Scientist: The target is a FOG GGDEF domain from Bacillaceae.

Target sequence: MELISGFAVGVGLTILIYRSRLKRFHDHEPNEQEQRIVRLVEDSKDIVYYYQVKPEFKFKYISPSLDLYLGPGVVKAAMENPFDCFERSHPDDVDHLHNKVTGNLDYSKPILQRWLGPDGRYLWFEEHASPVYEDGQLVAVQGIIRNIDEKIQLQKDLEYRIYHDALTGIYNRQYFEQKAAFFNIKKNSPIAIILCDLDNLKMMNDSFGHKQGDRLLIETAKLLKSFSSDNISVSRIGGDEFAILLADKKEESVSDLINFIESSIALFNMDKQEYKIEISIGYAYSNRSIGKMDELLSIADANMYRVKRRKKEYTYGL

Starting minibinder: MKKRVFKSSFDDEGNLVISLHAEDENGNRYVLRKRLPSGDDYTPDEVFDAYLELKPRGAEILR

This is the structural model for those sequences.
């Protein structure tokens, strides 16, 4: 793909530069193949350019498509003012721009840069540039520039979906498993796993429909997430199950966190007459995490089940 | 309305001159110039450095 684009850019730029010079002599008869190449270049949403740096800084060509991204009149301004596009560059990109126009850049790598758009926000572009030398001296830079804002957003959206629960917006099972594996293999740390299971989700769904069950899940996730920090991650790992990973803390901190969660549930339930959050909590702690995470998960699960079973026995007088 | 435009030109002696043309909100016009070393000895680095030198000076005038 890029090799074909580089060849097409070189041919297209040569023809466009010659056409610009030939117009001064009123020779307007390019052959049909040259017309097709020019149309291909100019119909592209990619921006093709040739920027002379000797004898003076000057755009010799820049695609009309630049106006599609930066607004009307930008191509004209750039052709008339050799520093106009420098003025549109993000301040953090100025050194990279300097290296590009002076020959002090590894042109084999793509260039990421930001240009100021018409609404005052910066747009991301990826550029593949080639230096032009005459007698060992840099005389121009040419290239193809592509807007990549949609690609960046899509990549961020996909990365978000990989690690977040679609209903609740908190971390999902994949995130929890990745973090657990990290502490099991890569980083030894004091660690706790806290498992939480909603006691009444099935009854809520059966009695009031799935929308009410979804609301219960969302409110529970919101409450639990409120305790998140650099050391505390909250994940939904099943339909009615949540997991909390607490790192780099003493066991007393785990007990304190569980007490805060239970107090917050009690406060929530006092204010909410439509439905109540009822959860069973079990935890496991180790002052060292390497090789321990599967064991800790099993212990937390068993402890959570014990709490859940005790609630059923109390309810039935057993 | 504040405006600024950078230009390049050659003077009567053939030197490359980088200039900043600025206009403040009252319509007052300013021109800042940087002449580069004579002949064909200037480099793209020197042209860019002239631009970078004039940029903050123009901003200070328009403040």
């Amino acid at each position: 793909m890029e090799l074909i684009s580089g060849f097409a850019v070189g041919v297209g730029l040569t023809i466009l530069i010659y056409r610009s010079r030939l117009k001064r002599f009123h020779d307007h008869e390019p052959n049909e193949q040259e017309q097709r190449i020019v149309r291909l270049v100019e119909d592209s949403k990619d921006i093709v350019y040739y920027y002379q740096v000797k004898p003076e800084f000057k755009f010799k060509y820049i695609s009309p498509s630049l106006d599609l991204y930066l607004g009307p009149g930008v191509v004209k301004a750039a052709m008339e003012n050799p520093f106009d596009c420098f003025e549109r560059s993000h301040p953090d990109d100025v050194d990279h721009l300097h290296n590009k126009v002076t020959g002090n850049l590894d042109y084999s790598k793509p260039i990421l840069q930001r240009w100021l758009g018409p609404d005052g926000r910066y747009l991301w572009f990826e550029e593949h540039a080639s230096p032009v030398y005459e007698d060992g001296q840099l005389v121009a830079v040419q290239g193809i520039i592509r807007n990549i804002d949609e690609k960046i957003q899509l990549q961020k959206d996909l990365e978000y979906r990989i690690y977040h629960d679609a209903l609740t917006g908190i971390y999902n099972r994949q995130y929890f498993e990745q973090k657990a594996a990290f502490f099991n293999i890569k980083k030894n740390s004091p660690i706790a796993i806290i498992l939480c299971d909603l006691d009444n989700l099935k009854m809520m769904n059966d009695s009031f429909g799935h929308k009410q069950g979804d609301r219960l899940l969302i409110e529970t996730a919101k409450l639990l997430k409120s305790f998140s920090s650099d050391n505390i991650s909250v994940s939904r790992i099943g339909g009615d199950e949540f997991a909390i990973l607490l790192a780099d803390k003493k066991e007393e901190s785990v007990s304190d966190l569980i007490n805060f969660i239970e107090s917050s549930i009690a406060l929530f339930n006092m204010d909410k007459q439509e439905y109540k959050i009822e959860i069973s909590i079990g935890y496991a702690y180790s002052n060292r995490s390497i090789g321990k995470m599967d064991e800790l998960l099993s212990i937390a699960d068993a402890n959570m089940y014990r709490v859940k079973r005790r609630k059923k026995e109390y309810t039935y007088g057993l | 309305m504040k405006k600024r435009v950078f230009k390049s030109s050659f003077d009567d002696e053939g030197n490359l001159v980088i200039s900043l043309h600025a206009e403040d909100e009252n319509g007052n016009r300013y021109v800042l110039r940087k002449r580069l070393p004579s002949g064909d000895d200037y480099t793209p680095d020197e042209v860019f450095d002239a631009y970078l030198e004039l940029k903050p000076r123009g901003a200070e005038i328009l403040r």

Colleague: The structures here are predicted, and every judgement of binding is computed from them rather than measured.

Scientist: The first step mutates the binder with L16N, V47W and F48Q. L16 grazes target P55 and E56, V47 rests on target F57 and F83, and F48 sits among target F86, V94, L97, H98 and V101. What is the verdict?

Colleague: Strongly detrimental to predicted binding. No reliable pose emerges. Glutamine probably suits that largely hydrophobic patch poorly, though any of the mutations could contribute. The starting design remains the baseline.

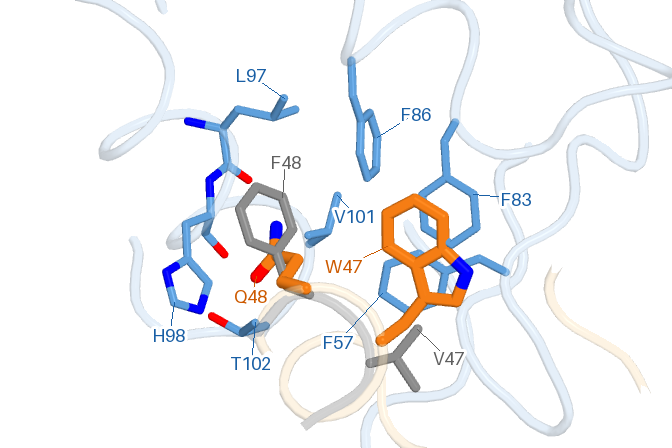
Binder F48Q and V47W overlaid on the baseline pose, old side chains gray and new orange, with target F57, F83, F86, L97, H98, V101 and T102 blue. Dashes in these pictures mark polar contacts in a single prediction; the description keeps to bonds found in a majority of the models.

Scientist: Binder F6 touches target F83 and E87, and binder D45 hydrogen-bonds to target H98. Binder Y51 lies against target F83 and F86 and hydrogen-bonds to E87. Is binding lost with F6M, D45T and Y51F?

Colleague: Yes, predicted binding declines sharply. The binder's placement becomes uncertain, perhaps because an aromatic ring, a carboxylate and the tyrosine hydroxyl disappear together.

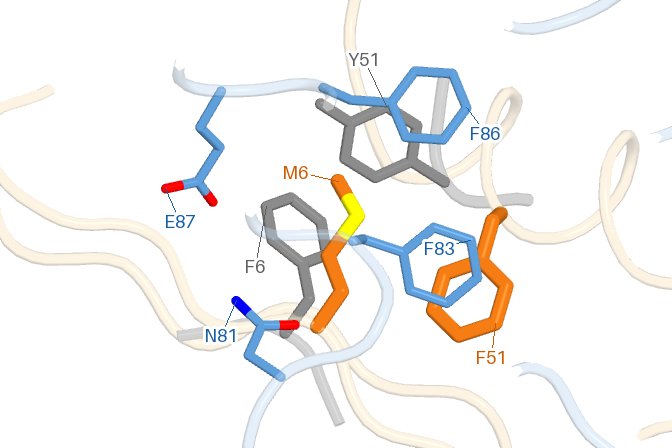
Binder F6M and Y51F with target N81, F83, F86 and E87.

Scientist: Binder S8 hydrogen-bonds to target E56, which binder L16 brushes, and the backbone of binder D40 bonds to target K54. Weaker or stronger with S8A, L16S and D40N?

Colleague: Much weaker, as modelled, with no dependable pose. Alanine cannot make serine's side-chain hydrogen bond, and losing the leucine may loosen the binder's own packing.

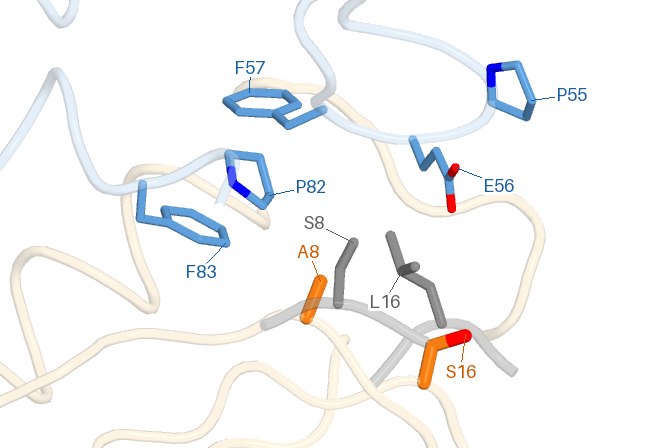
Binder S8A and L16S with target P55, E56, F57, P82 and F83.

Scientist: Binder V5 touches target N81, while binder F48 covers the hydrophobic patch. Do V5E and F48S compromise recognition?

Colleague: Yes, predicted recognition suffers badly, and no convincing complex forms. Serine is probably too small and polar to replace the ring, although V5E may share the blame.

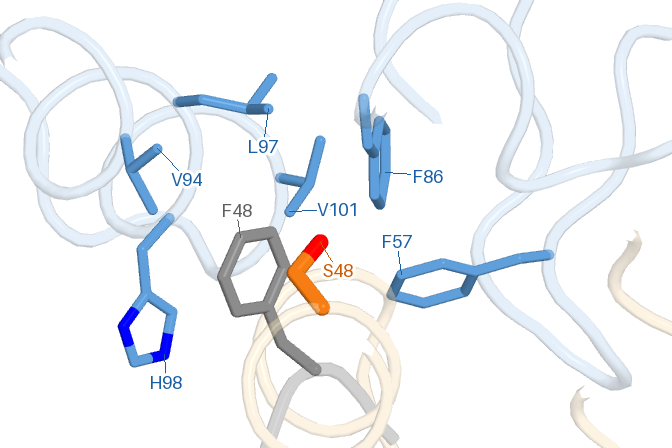
Binder F48S overlaid on the baseline pose, with target F57, F86, V94, L97, H98 and V101.

Scientist: On the binder's helix, V47 meets target F57 and F83, Y51 bonds to target E87, and L52 skims target V94. Your verdict on V47T, Y51F and L52A?

Colleague: Highly detrimental in the prediction. No trustworthy pose shows why, but reduced hydrophobic surface and the missing tyrosine hydroxyl are plausible causes.

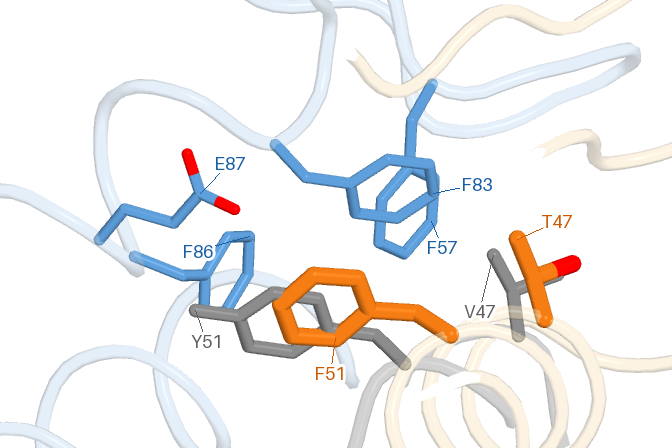
Binder Y51F and V47T with target F57, F83, F86 and E87.

Scientist: Binder V47 leans on target F57 and F83, and its neighbour F48 on the patch around target L97. Is binding lost with V47Q and F48W?

Colleague: No, predicted binding improves, and this becomes the baseline. Q47 hydrogen-bonds to the target backbone at V53 and F57, while W48 covers the same patch with a larger ring system. Either could explain the gain, which comes despite binder S8 losing its bond to target E56.

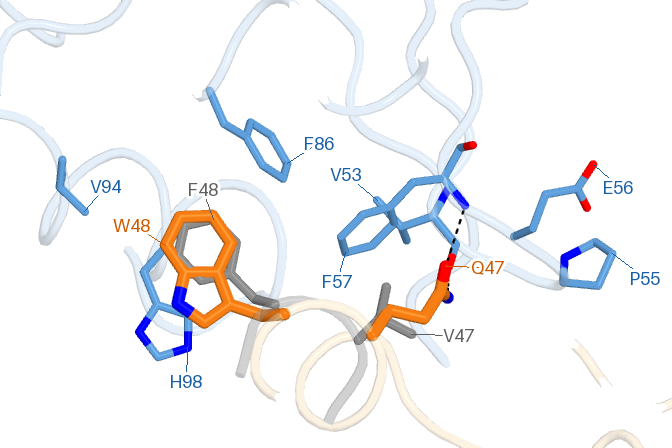
Binder F48W and V47Q with target V53, P55, E56, F57, F86, V94 and H98.

Scientist: Binder V5 contacts target N81, and binder Q47 now holds the target loop's backbone. Weaker or stronger with V5L and Q47R?

Colleague: Far weaker by prediction, with no settled pose. Arginine is longer, charged and lacks glutamine's side-chain acceptor, so it may mismatch that backbone. The effect of V5L cannot be separated out.

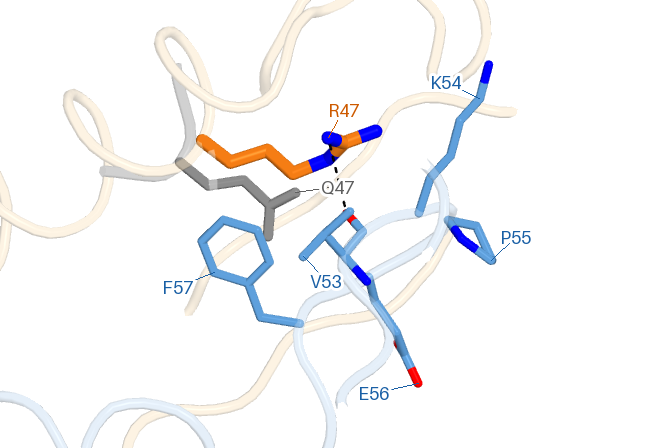
Binder Q47R with target V53, K54, P55, E56 and F57.

Scientist: Binder F6 rests on target F83, binder D45 bonds to target H98, and binder P56 makes no lasting contact. Do F6Y, D45E and P56R compromise recognition?

Colleague: No, predicted recognition improves, and all three are kept. Y6 adds contact with target E87 and a backbone hydrogen bond to target N81, while E45 keeps aspartate's partners. Binder R4 and Y42 lose some contacts. Replacing proline may also steady the helix, but no mutation earns the credit alone.

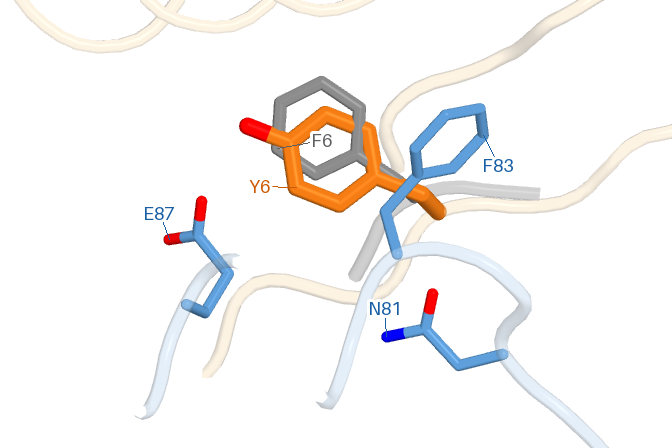
Binder F6Y with target N81, F83 and E87.

Scientist: Binder F10, on the first strand, covers target P55 and E56, and binder Y51 engages target F83, F86 and E87. The verdict on F10H and Y51M?

Colleague: Very detrimental to computed binding. H10 only grazes target E56, and M51 keeps the target's two phenylalanines but loses E87. Both losses probably matter.

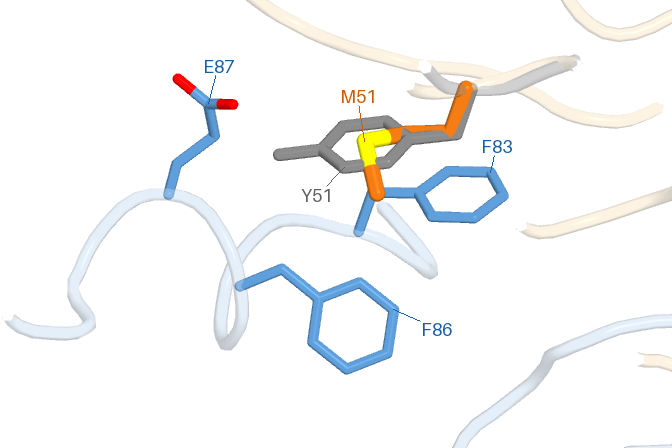
Binder Y51M with target F83, F86 and E87.

Scientist: Binder Y6 and Y51 both touch target F83 and E87, and binder E45 bonds to target H98. Is binding lost with Y6P, E45Q and Y51R?

Colleague: Yes, expected binding falls steeply, and the pose is unresolved. Proline probably disrupts the strand, and arginine may replace the aromatic packing poorly.

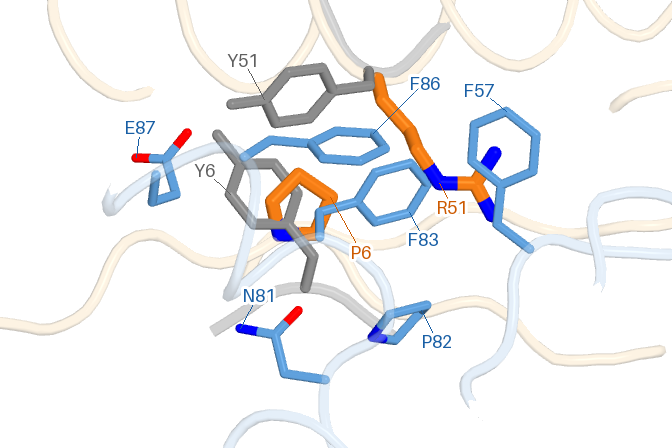
Binder Y51R and Y6P overlaid on the baseline pose, with target F57, N81, P82, F83, F86 and E87.

Scientist: Binder A22, on the second strand, and P37, in a loop, have no stable target contact. Weaker or stronger with A22I and P37Y?

Colleague: Stronger, as predicted, so both join the baseline. Neither engages the target, but binder R4 regains a salt bridge to target E87, and binder K55 settles against that glutamate. The benefit may be indirect, through the binder's fold.

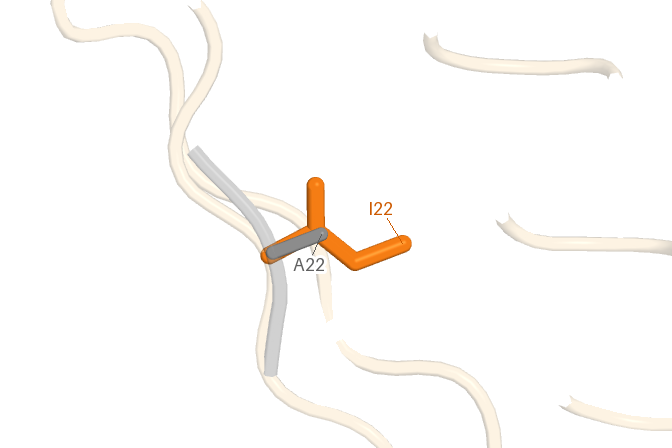
Binder A22I, with no target residue near enough to draw.

Scientist: Binder D41, in a loop, brushes target K54, while binder V17 and E46 lack steady target partners. Do V17I, D41N and E46D compromise recognition?

Colleague: No, modelled recognition improves, and this step carries forward. The new residues engage the target no more than the old. Binder Y42 recovers a hydrogen bond to the backbone of target P55, and binder K55 loses its added packing, so the contacts offer no clear explanation.

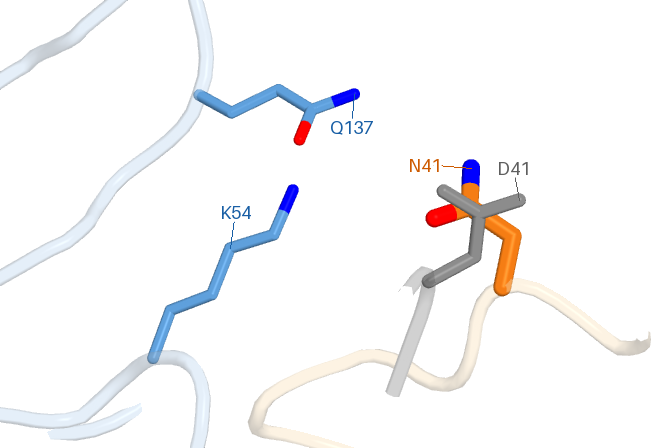
Binder D41N with target K54 and Q137.

Scientist: In the binder, Y6 touches target F83 and E87, Y42 bonds to target P55, and E45 meets target H98 and T102. What is the verdict on Y6L, Y42F and E45Q?

Colleague: Detrimental, the prediction says. L6 gains a backbone bond to target N81 but loses target E87, and F42 lacks the hydroxyl that reached the target backbone. Q45 still bonds to target H98, so the lost tyrosines seem the likelier causes.

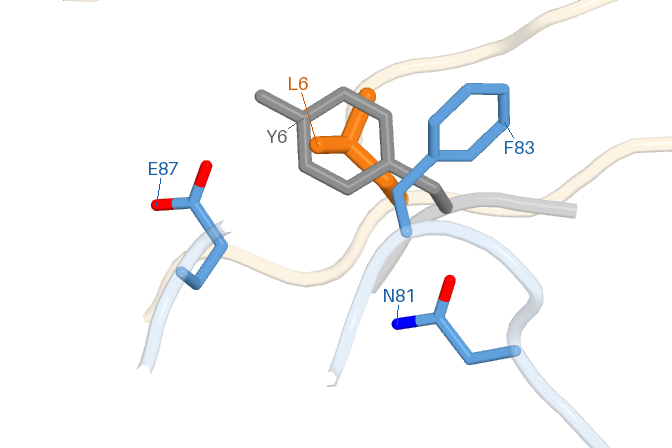
Binder Y6L with target N81, F83 and E87.

Scientist: Binder S19, S38 and G58, in a strand, a loop and the helix, make no persistent target contact. Is binding lost with S19T, S38E and G58A?

Colleague: No, predicted binding is about the same, and the baseline stands. Binder S8 picks up contact with target E56, but the mutated residues stay off the interface, which probably explains the tolerance.

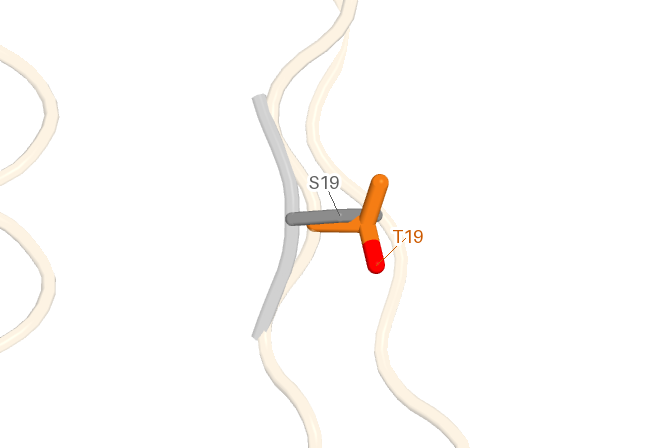
Binder S19T, with no target residue near enough to draw.

Scientist: In this baseline, binder R4, G39 and R63 have no steady hold on the target. Weaker or stronger with R4K, G39E and R63A?

Colleague: Neither, by prediction, so they are not kept. K4 forms a salt bridge with target E87, and binder S8 bonds to target E56. Such polar contacts may add little when water competes for them.

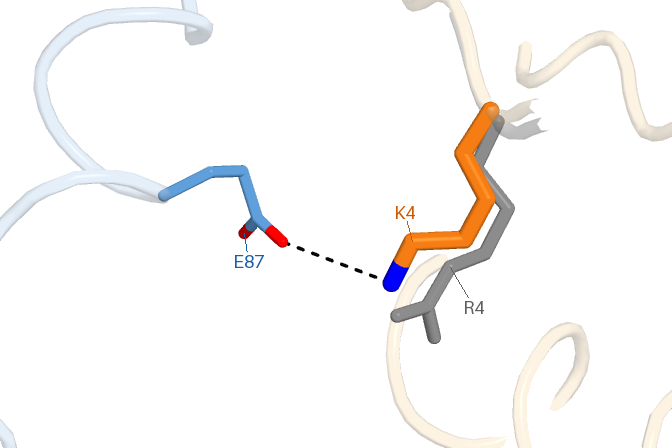
Binder R4K with target E87.

Scientist: Binder E45 lies against target H98 and T102, and binder Q47 bonds to the target backbone at V53, P55 and F57. Do E45H and Q47Y compromise recognition?

Colleague: Yes, computed recognition is severely compromised. H45 bonds to target H98 but loses its packing, and binder I18 leaves target F83. Y47 still touches the loop but makes none of the backbone bonds, plausibly a major cost.

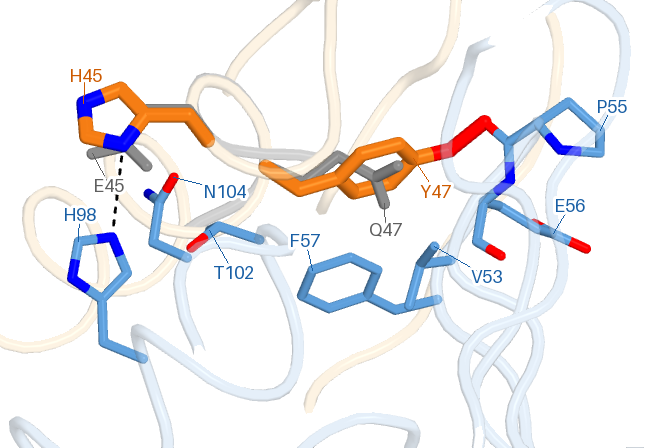
Binder Q47Y and E45H with target V53, P55, E56, F57, H98, T102 and N104.

Scientist: Binder Y42 and Q47 hydrogen-bond to the target loop's backbone, and binder Y51 to target E87. Your verdict on Y42E, Q47N and Y51F?

Colleague: Strongly detrimental to predicted binding. E42 trades the bond to target P55 for a backbone bond to target K54. N47 merely touches target F57, apparently too short for glutamine's bonds, and F51 loses target E87. The damage may well be shared.

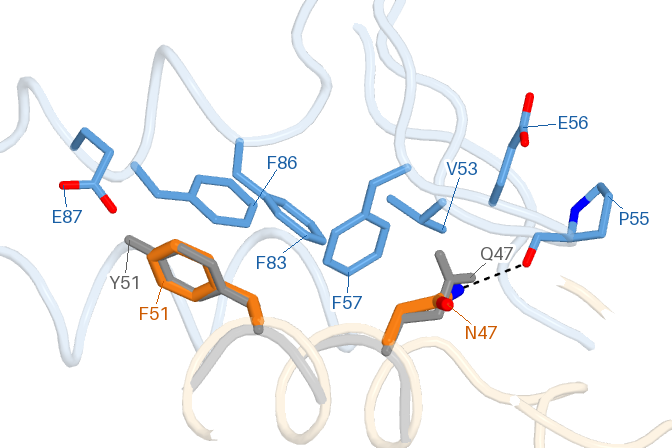
Binder Q47N and Y51F with target V53, P55, E56, F57, F83, F86 and E87.

Scientist: Which design is best overall?

Colleague: The one carrying F6Y, V17I, A22I, P37Y, D41N, D45E, E46D, V47Q, F48W and P56R. It is predicted to bind far better than the start, with a confidently modelled interface.

Final sequence: MKKRVYKSSFDDEGNLIISLHIEDENGNRYVLRKRLYSGDNYTPEDQWDAYLELKRRGAEILR

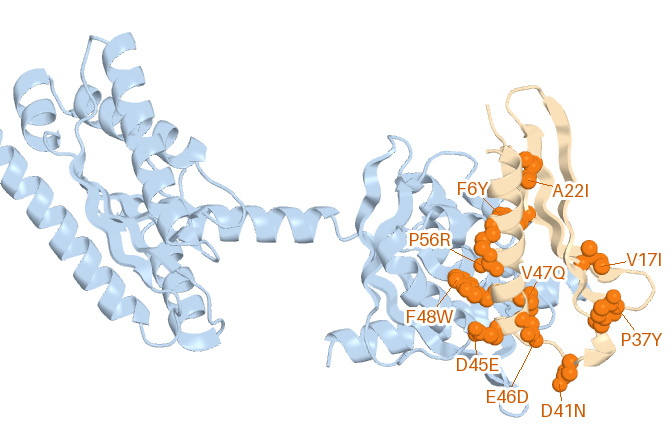
The final complex, target pale blue and binder pale orange, with side chains that differ from the start as orange spheres.

Scientist: What does this target want from a binder?

Colleague: The predictions favor a helix offering a large aromatic at 48 for target F86, V94, L97, H98 and V101, glutamine at 47 for the target loop's backbone, and tyrosine at 51 to cover target F83 and F86 while bonding to E87. Binder P44 adds packing, E45 bonds to target H98, and K55 pairs with target E87. Outside the helix, they favor aromatics at binder 6 and 10, hydrophobic residues at 16 and 18, and tyrosine at 42.

Because mutations always come in groups, these preferences are inferences. The predictions argue against glutamine or serine at 48, replacing Q47 with asparagine, arginine or tyrosine, putting proline at 6, or giving up Y51.